Scientist: My starting design is a nanobody against a nucleotidyltransferase domain-containing protein from Eubacteriales.

Target: MEKIIEYIKQKYNPLSIILYGSYANGTNNLNSDFDALVISYDHEQFHDTSFVNDIQLDVFVYPASYFDGEFDCNNFIQIFDGKIIVDNEERGKTLQMKVLSYLQNRPQKQKQKWMQMSIGASRCLHE

Starting binder: QVQLVESGGGLVQTGDSLRLSCAASGRTFGTRVMGWFRQAPGKERELVAAIMLSDDDTYYADFAKGRFTISRDNAKNMLYLRMSSLKPEDTAVYYCAALTVRTGGGSPNVIFYWGQGTQVTVSS

Co-folded model of the target and the binder:
């Protein structure tokens, strides 16, 4: 894992690295992907599926500016219990809290939300 | 299924401190996050603080930073919220929550369990 984190640090200039999936909860095996969300100071959105240190990456990279505007929280629900490895400026914690707030309001508990109008922009677009 | 019972709410004055407690029981396996939410009259329920059960990492809403502390006692299955420097704006019903993952499927199927809430009223 340490070599993969160093690879990410060198390639993506991360503000935040949030692990999720089997590597975050310690249930990984030899066939497990390395799942992470990377918030970068300046790297364009990218999906890194490279093979690093004999491990398949499944790493999603976003520029920090992506999260300064409106975005779809549904694309990030996987980080709700994620493990934060790097977190400059609390950008990872901020995103994780938005996801937690989004999950409490998901349509399953409050009937159909597919017609829900845009709720104020204090959080995510699809709240 | 998880059962949550809050206690420790009440009427206090501006500047006071208060500690909320949440006793968790039942099937707690699969719980990944515990937290406190609050709802004032006429407002949406909002996240106050959360704690990740895997590593005890903590998260706070901006209004709570520096004033509130979330913690837990795993041996007693207790979650706490210590609130200090209370303001009238903190008046709300405070809810304990547990976020569990249902097994199966690729995407996480997250289920919220809620307590009944405890009223906190802060007078000027």
């Amino acid at each position: 894992m340490e070599k993969i984190i160093e690879y990410i640090k060198q390639k993506y200039n991360p503000l935040s690295i949030i692990l999720y999936g089997s590597y975050a909860n310690g249930t990984n095996n030899l066939n497990s992907d390395f799942d992470a969300l990377v918030i970068s100071y300046d790297h364009e959105q990218f999906h890194d599926t490279s093979f690093v240190n004999d491990i398949q990456l499944d790493v999603f990279v976003y520029p920090a500016s992506y999260f300064d505007g409106e975005f779809d929280c549904n694309n990030f629900i996987q980080i709700f219990d994620g493990k934060i490895i790097v977190d400059n400026e609390e950008r990872g914690k901020t995103l994780q809290m938005k996801v937690l707030s989004y999950l409490q309001n998901r349509p399953q508990k409050q009937k159909q939300k597919w017609m829900q109008m845009s709720i104020g922009a204090s959080r995510c677009l699809h709240e | 299924q998880v059962q949550l019972v809050e206690s420790g709410g009440g009427l206090v004055q501006t500047g006071d401190s208060l500690r909320l407690s949440c006793a968790a029981s039942g099937r707690t396996f699969g719980t990944r996050v515990m937290g406190w939410f609050r709802q004032a009259p006429g407002k949406e329920r909002e996240l106050v603080a959360a704690i990740m059960l895997s590593d005890d990492d903590t998260y706070y809403a901006d209004f709570a930073k520096g004033r509130f502390t979330i913690s837990r006692d795993n041996a007693k299955n207790m979650l706490y919220l210590r609130m200090s420097s209370l303001k009238p704006e903190d008046t709300a019903v405070y809810y304990c929550a547990a976020l569990t993952v249902r097994t199966g499927g690729g995407s996480p199927n997250v289920i919220f369990y809620w307590g009944q809430g405890t009223q906190v009223t802060v007078s000027s």

How does it sit?

Colleague: Every structure and binding effect here is computed by prediction, not measured. Numbering runs sequentially along each chain, without an antibody scheme.

The binder's Arg32 and Val33 in CDR1, with Leu99, Val101 and Val110 in CDR3, gather around target Phe80. Framework residues Phe37, Arg45 and Trp114 meet target Gln104. Salt bridges join binder Arg32, Asp57 and Lys65 to target Asp81, Lys93 and Glu90, respectively.

Scientist: Say we engineer in Val33Leu and Asn109Asp. Gain, loss, or no real change?

Colleague: A large predicted loss. Binder Val33 nestles against target Phe80, Asp81 and Leu100, while binder Asn109 has no steady contact. The candidate has no reliable placement. Leucine may crowd that spot, though the added charge could also matter.

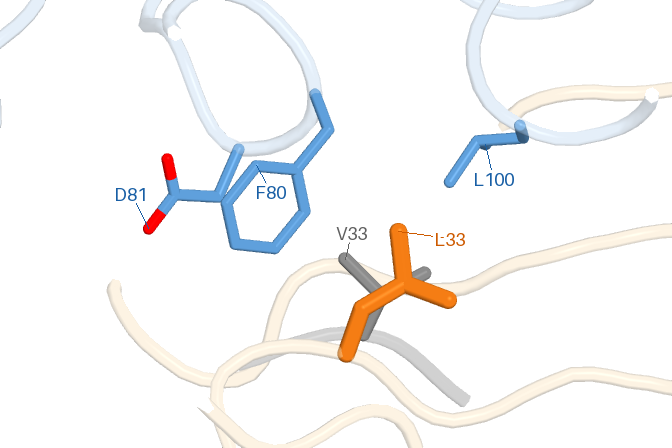
Val33Leu, with the old side chain gray, the new one orange, and target Phe80, Asp81 and Leu100 blue. Each close-up shows one of several predicted models, with close polar atoms joined by dashes; only those that persist from model to model count as bonds in the text.

Scientist: Would Leu99Ile with Phe112Trp give me a better binder?

Colleague: No, a far worse one is predicted. Binder Leu99 rests on target Phe80, and binder Phe112 on target Leu103 and Gln104. The candidate's position becomes uncertain, perhaps because tryptophan is too bulky against that helix.

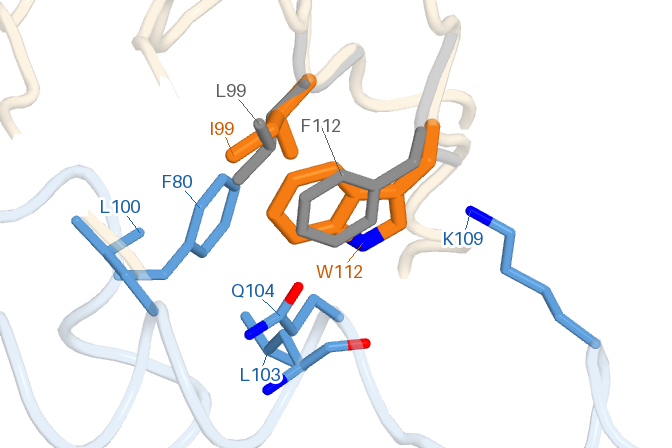
Phe112Trp and Leu99Ile beside target Phe80, Leu103 and Gln104.

Scientist: With Arg32Gln and Pro108Tyr, is binding tighter or looser than the incumbent's?

Colleague: Looser, as modelled. Glutamine still touches target Phe80 and Asp81 but cannot form the salt bridge. Tyrosine leans on target Ile77, which proline only grazes. Elsewhere, binder Val33 loses target Asp81 and binder Val110 loses target Phe80, suggesting a disturbed central cluster.

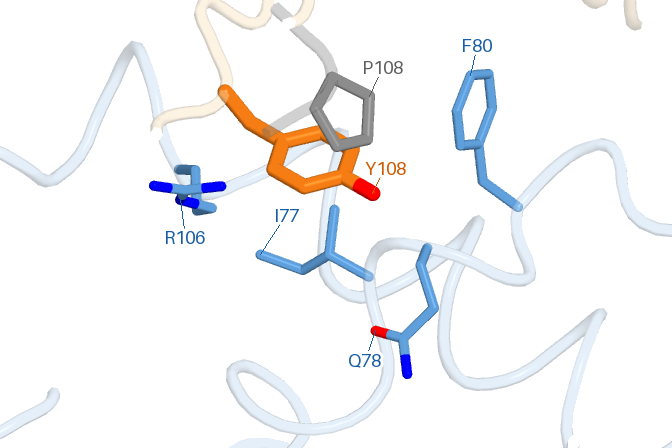
Pro108Tyr beside target Ile77, Gln78, Phe80 and Arg106.

Scientist: Up, down, or flat after Asp55Leu and Pro108Asn?

Colleague: Far down in the prediction. Binder Asp55 only brushes target Lys83, and binder Pro108 is similarly peripheral, yet the candidate finds no convincing fit. Those faint contacts don't explain it.

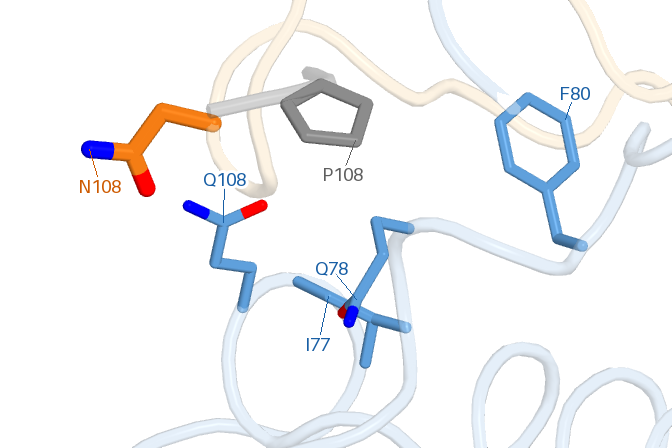
Pro108Asn near target Ile77, Gln78 and Phe80.

Scientist: Suppose we introduce Arg32Tyr and Asp57Glu. Gain, loss, or no real change?

Colleague: A large computed loss, with no dependable pose. Both original residues form salt bridges. Tyrosine removes the charge facing target Asp81, while glutamate lengthens the side chain facing target Lys93. Either could be responsible.

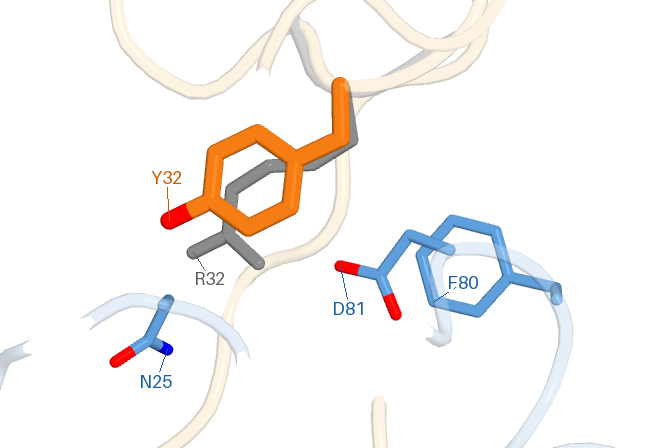
Arg32Tyr beside target Asn25, Phe80 and Asp81.

Scientist: Would ordering Ala50Phe with Tyr59Lys get me a better binder?

Colleague: No, a roughly equivalent one is expected, so the incumbent stays. Phenylalanine presses on target Leu100, which alanine hardly reaches. Lysine keeps tyrosine's contacts with target Lys93 and Met97 but loses Ile84 and the Gln96 hydrogen bond. Binder Asp57 also loses its salt bridge, while binder Pro108 settles against target Ile77. The gains and losses may cancel.

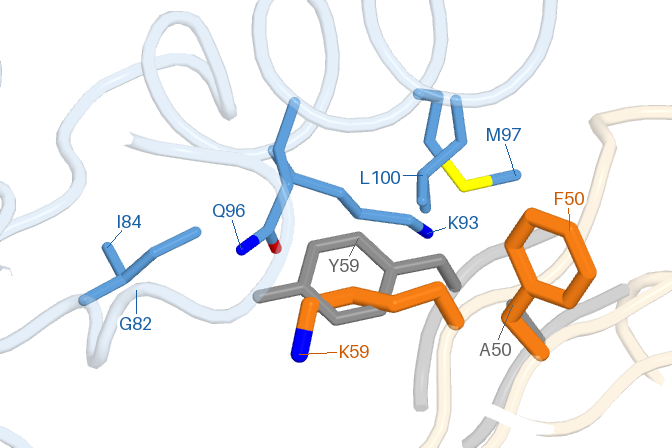
Tyr59Lys and Ala50Phe beside target Lys93, Gln96, Met97 and Leu100.

Scientist: Does a candidate with Arg32Lys and Asp55Pro bind more tightly or more loosely?

Colleague: Much more loosely, by prediction, and its placement is unresolved. Lysine preserves the positive charge facing target Asp81. Proline removes an acid near target Lys83 and may distort CDR2, but this pair doesn't separate the effects.

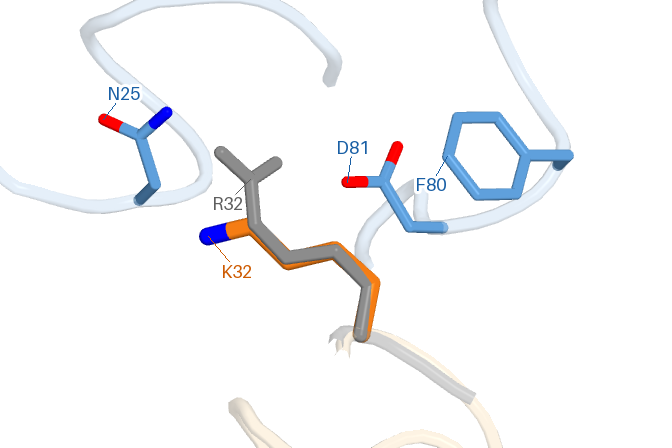
Arg32Lys beside target Asn25, Phe80 and Asp81.

Scientist: Val33Trp plus Tyr59Lys: up, down, or flat?

Colleague: Sharply down, as computed, with no trustworthy pose. Tyr59Lys is tolerated alongside Ala50Phe, so suspicion falls on tryptophan, which probably overfills valine's space by target Phe80 and Leu100.

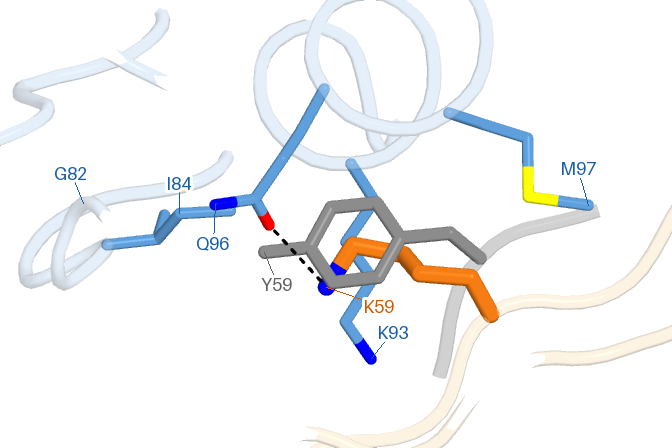
Tyr59Lys beside target Ile84, Lys93, Gln96 and Met97.

Scientist: Say we make Val110Ile and Phe112Ile. Gain, loss, or no real change?

Colleague: A predicted gain, and this becomes the incumbent. Binder Ile110 keeps valine's contact with target Phe80 and, one carbon larger, also reaches target Leu103. Binder Ile112 holds target Leu103 and Gln104 without a ring. Branched aliphatic side chains may fit this hydrophobic patch more closely.

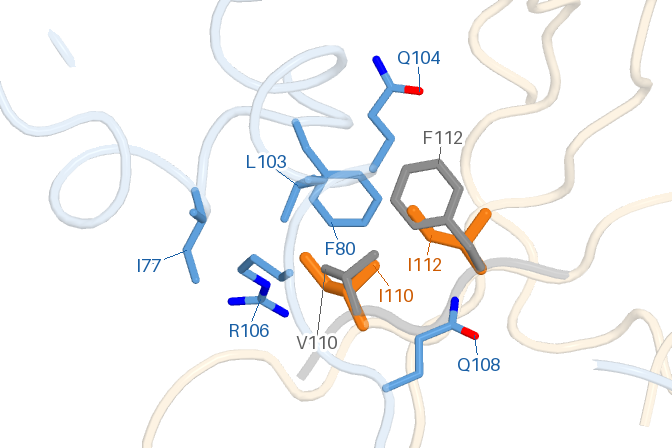
Phe112Ile and Val110Ile beside target Phe80, Leu103 and Gln104.

Scientist: Would adding Thr103Arg and Pro108Leu improve on that?

Colleague: Yes, a better binder is predicted, and both carry forward. Proline skims target Ile77 and Gln78, whereas leucine lies against both and Phe80. Binder position 103 has no steady contact before or after, so leucine's packing is the likelier explanation, though it isn't tested alone.

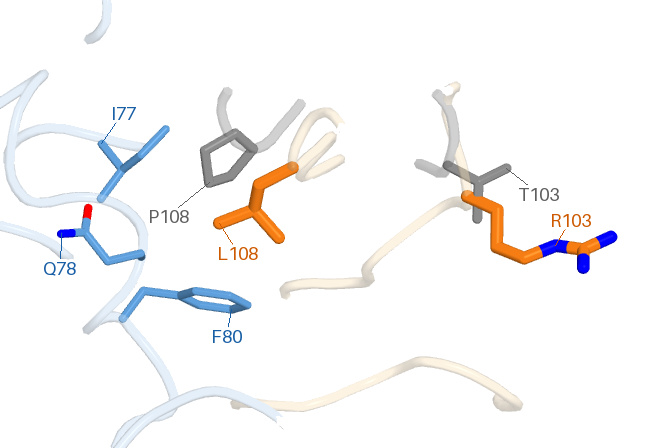
Pro108Leu and Thr103Arg, shown with target Ile77, Gln78 and Phe80.

Scientist: Tighter or looser with Arg32Phe and Leu108Lys?

Colleague: Far looser in the model, with no clear placement. Phenylalanine cannot pair with the charge on target Asp81, and lysine brings a charge to where leucine covers target Ile77 and Phe80. Both plausibly hurt.

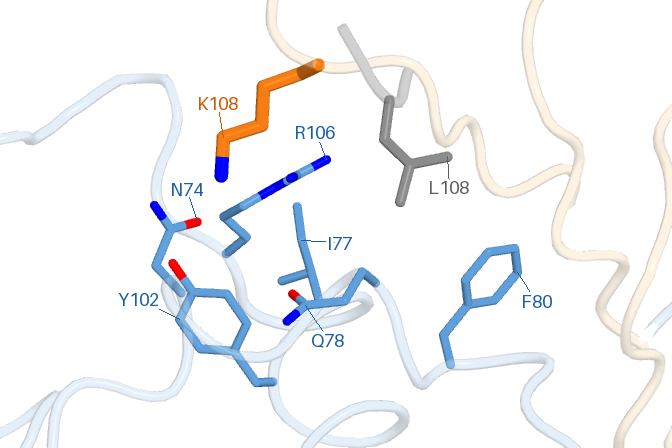
Leu108Lys beside target Ile77, Gln78, Phe80 and Arg106.

Scientist: Up, down, or flat after Asp55Leu and Asp57Glu?

Colleague: Predicted binding is far down, and the pose is unsettled. The binder's aspartates lie by target Lys83 and Lys93, with a salt bridge to the latter. CDR2 may need these short acids for its shape or its charge pairing.

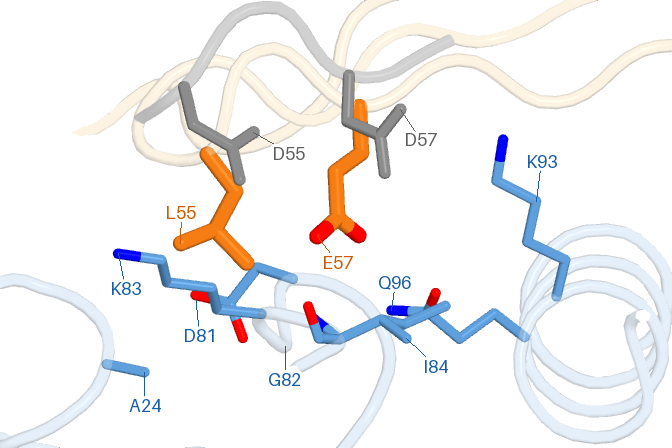
Asp55Leu and Asp57Glu near target Lys83, Ile84 and Lys93.

Scientist: If we put in Arg32Glu and Tyr59Pro, do we gain, lose, or stay level?

Colleague: A large loss is expected, with no credible pose, and neither edit is kept. Glutamate probably repels target Asp81, the arginine's salt-bridge partner. Proline gives up tyrosine's hydrogen bond to target Gln96 and may bend the binder's backbone.

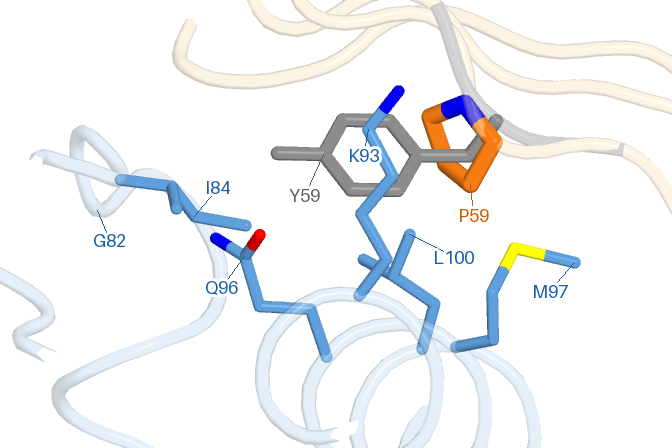
Tyr59Pro beside target Ile84, Lys93, Gln96 and Met97.

Scientist: Would Gly30Asn with Leu99Ile give me a better binder than I have now?

Colleague: Yes, by prediction, and it becomes the incumbent. Binder position 30, in CDR1, has no steady contact either way. Binder Ile99 keeps leucine's contact with target Phe80 and adds target Leu103, possibly filling out the cluster. Binder Leu47 gains target Ser101, while binder Leu108 loses target Gln78. The earlier loss with Leu99Ile may therefore reflect Phe112Trp or the different neighbours.

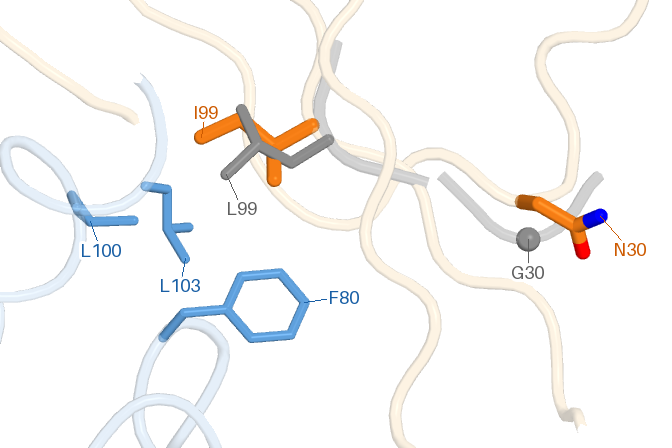
Leu99Ile and Gly30Asn, shown with target Phe80, Leu100 and Leu103.

Scientist: Does adding Arg32Lys and Tyr59Asn make binding tighter or looser?

Colleague: Tighter, as modelled, and both are kept. Lysine still touches target Phe80 and Asp81, though the salt bridge is gone. Asparagine loses target Ile84, retains Lys93, Met97 and the Gln96 hydrogen bond, and adds a hydrogen bond to the backbone of target Lys93. That bond may outweigh the losses.

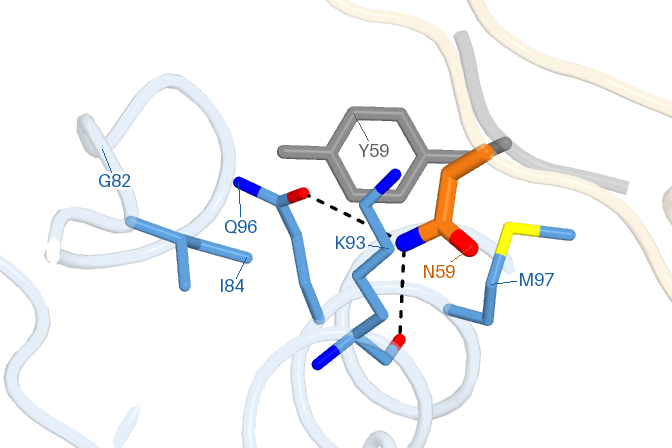
Tyr59Asn beside target Ile84, Lys93, Gln96 and Met97.

Scientist: Which design is best overall?

Colleague: That one, with a confidently modelled interface and far better predicted binding than the start: QVQLVESGGGLVQTGDSLRLSCAASGRTFNTKVMGWFRQAPGKERELVAAIMLSDDDTNYADFAKGRFTISRDNAKNMLYLRMSSLKPEDTAVYYCAAITVRRGGGSLNIIIYWGQGTQVTVSS

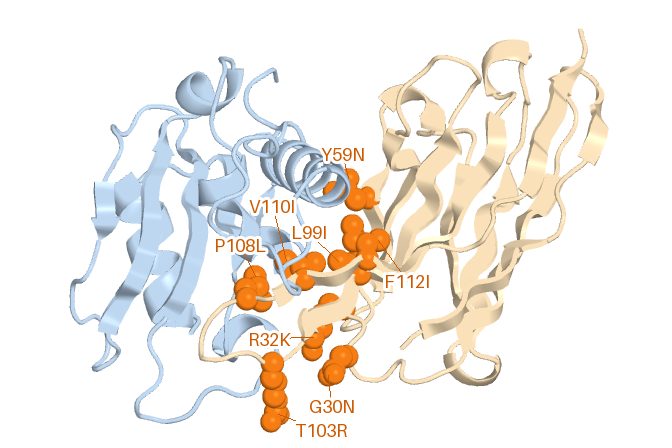
The final complex, with the target pale blue, the binder pale orange, and side chains that differ from the start as orange spheres.

Scientist: What does this target want from a binder?

Colleague: The predictions favor aliphatic side chains around target Phe80, Leu103 and Ile77: binder Val33, Ile99, Val101, Leu108, Ile110 and Ile112. They favor polar partners for target Lys93 and Gln96, supplied by binder Asp57 and Asn59, with the framework contacts to target Gln104 and Glu90 retained. Binder position 32 seems to prefer a positive charge near target Asp81, even without a salt bridge.

Since the edits come in pairs, individual blame is tentative. Still, the predictions disfavor enlarging binder Val33, replacing Asp55 or Asp57, or placing proline at 59, polar side chains at 108 or tryptophan at 112.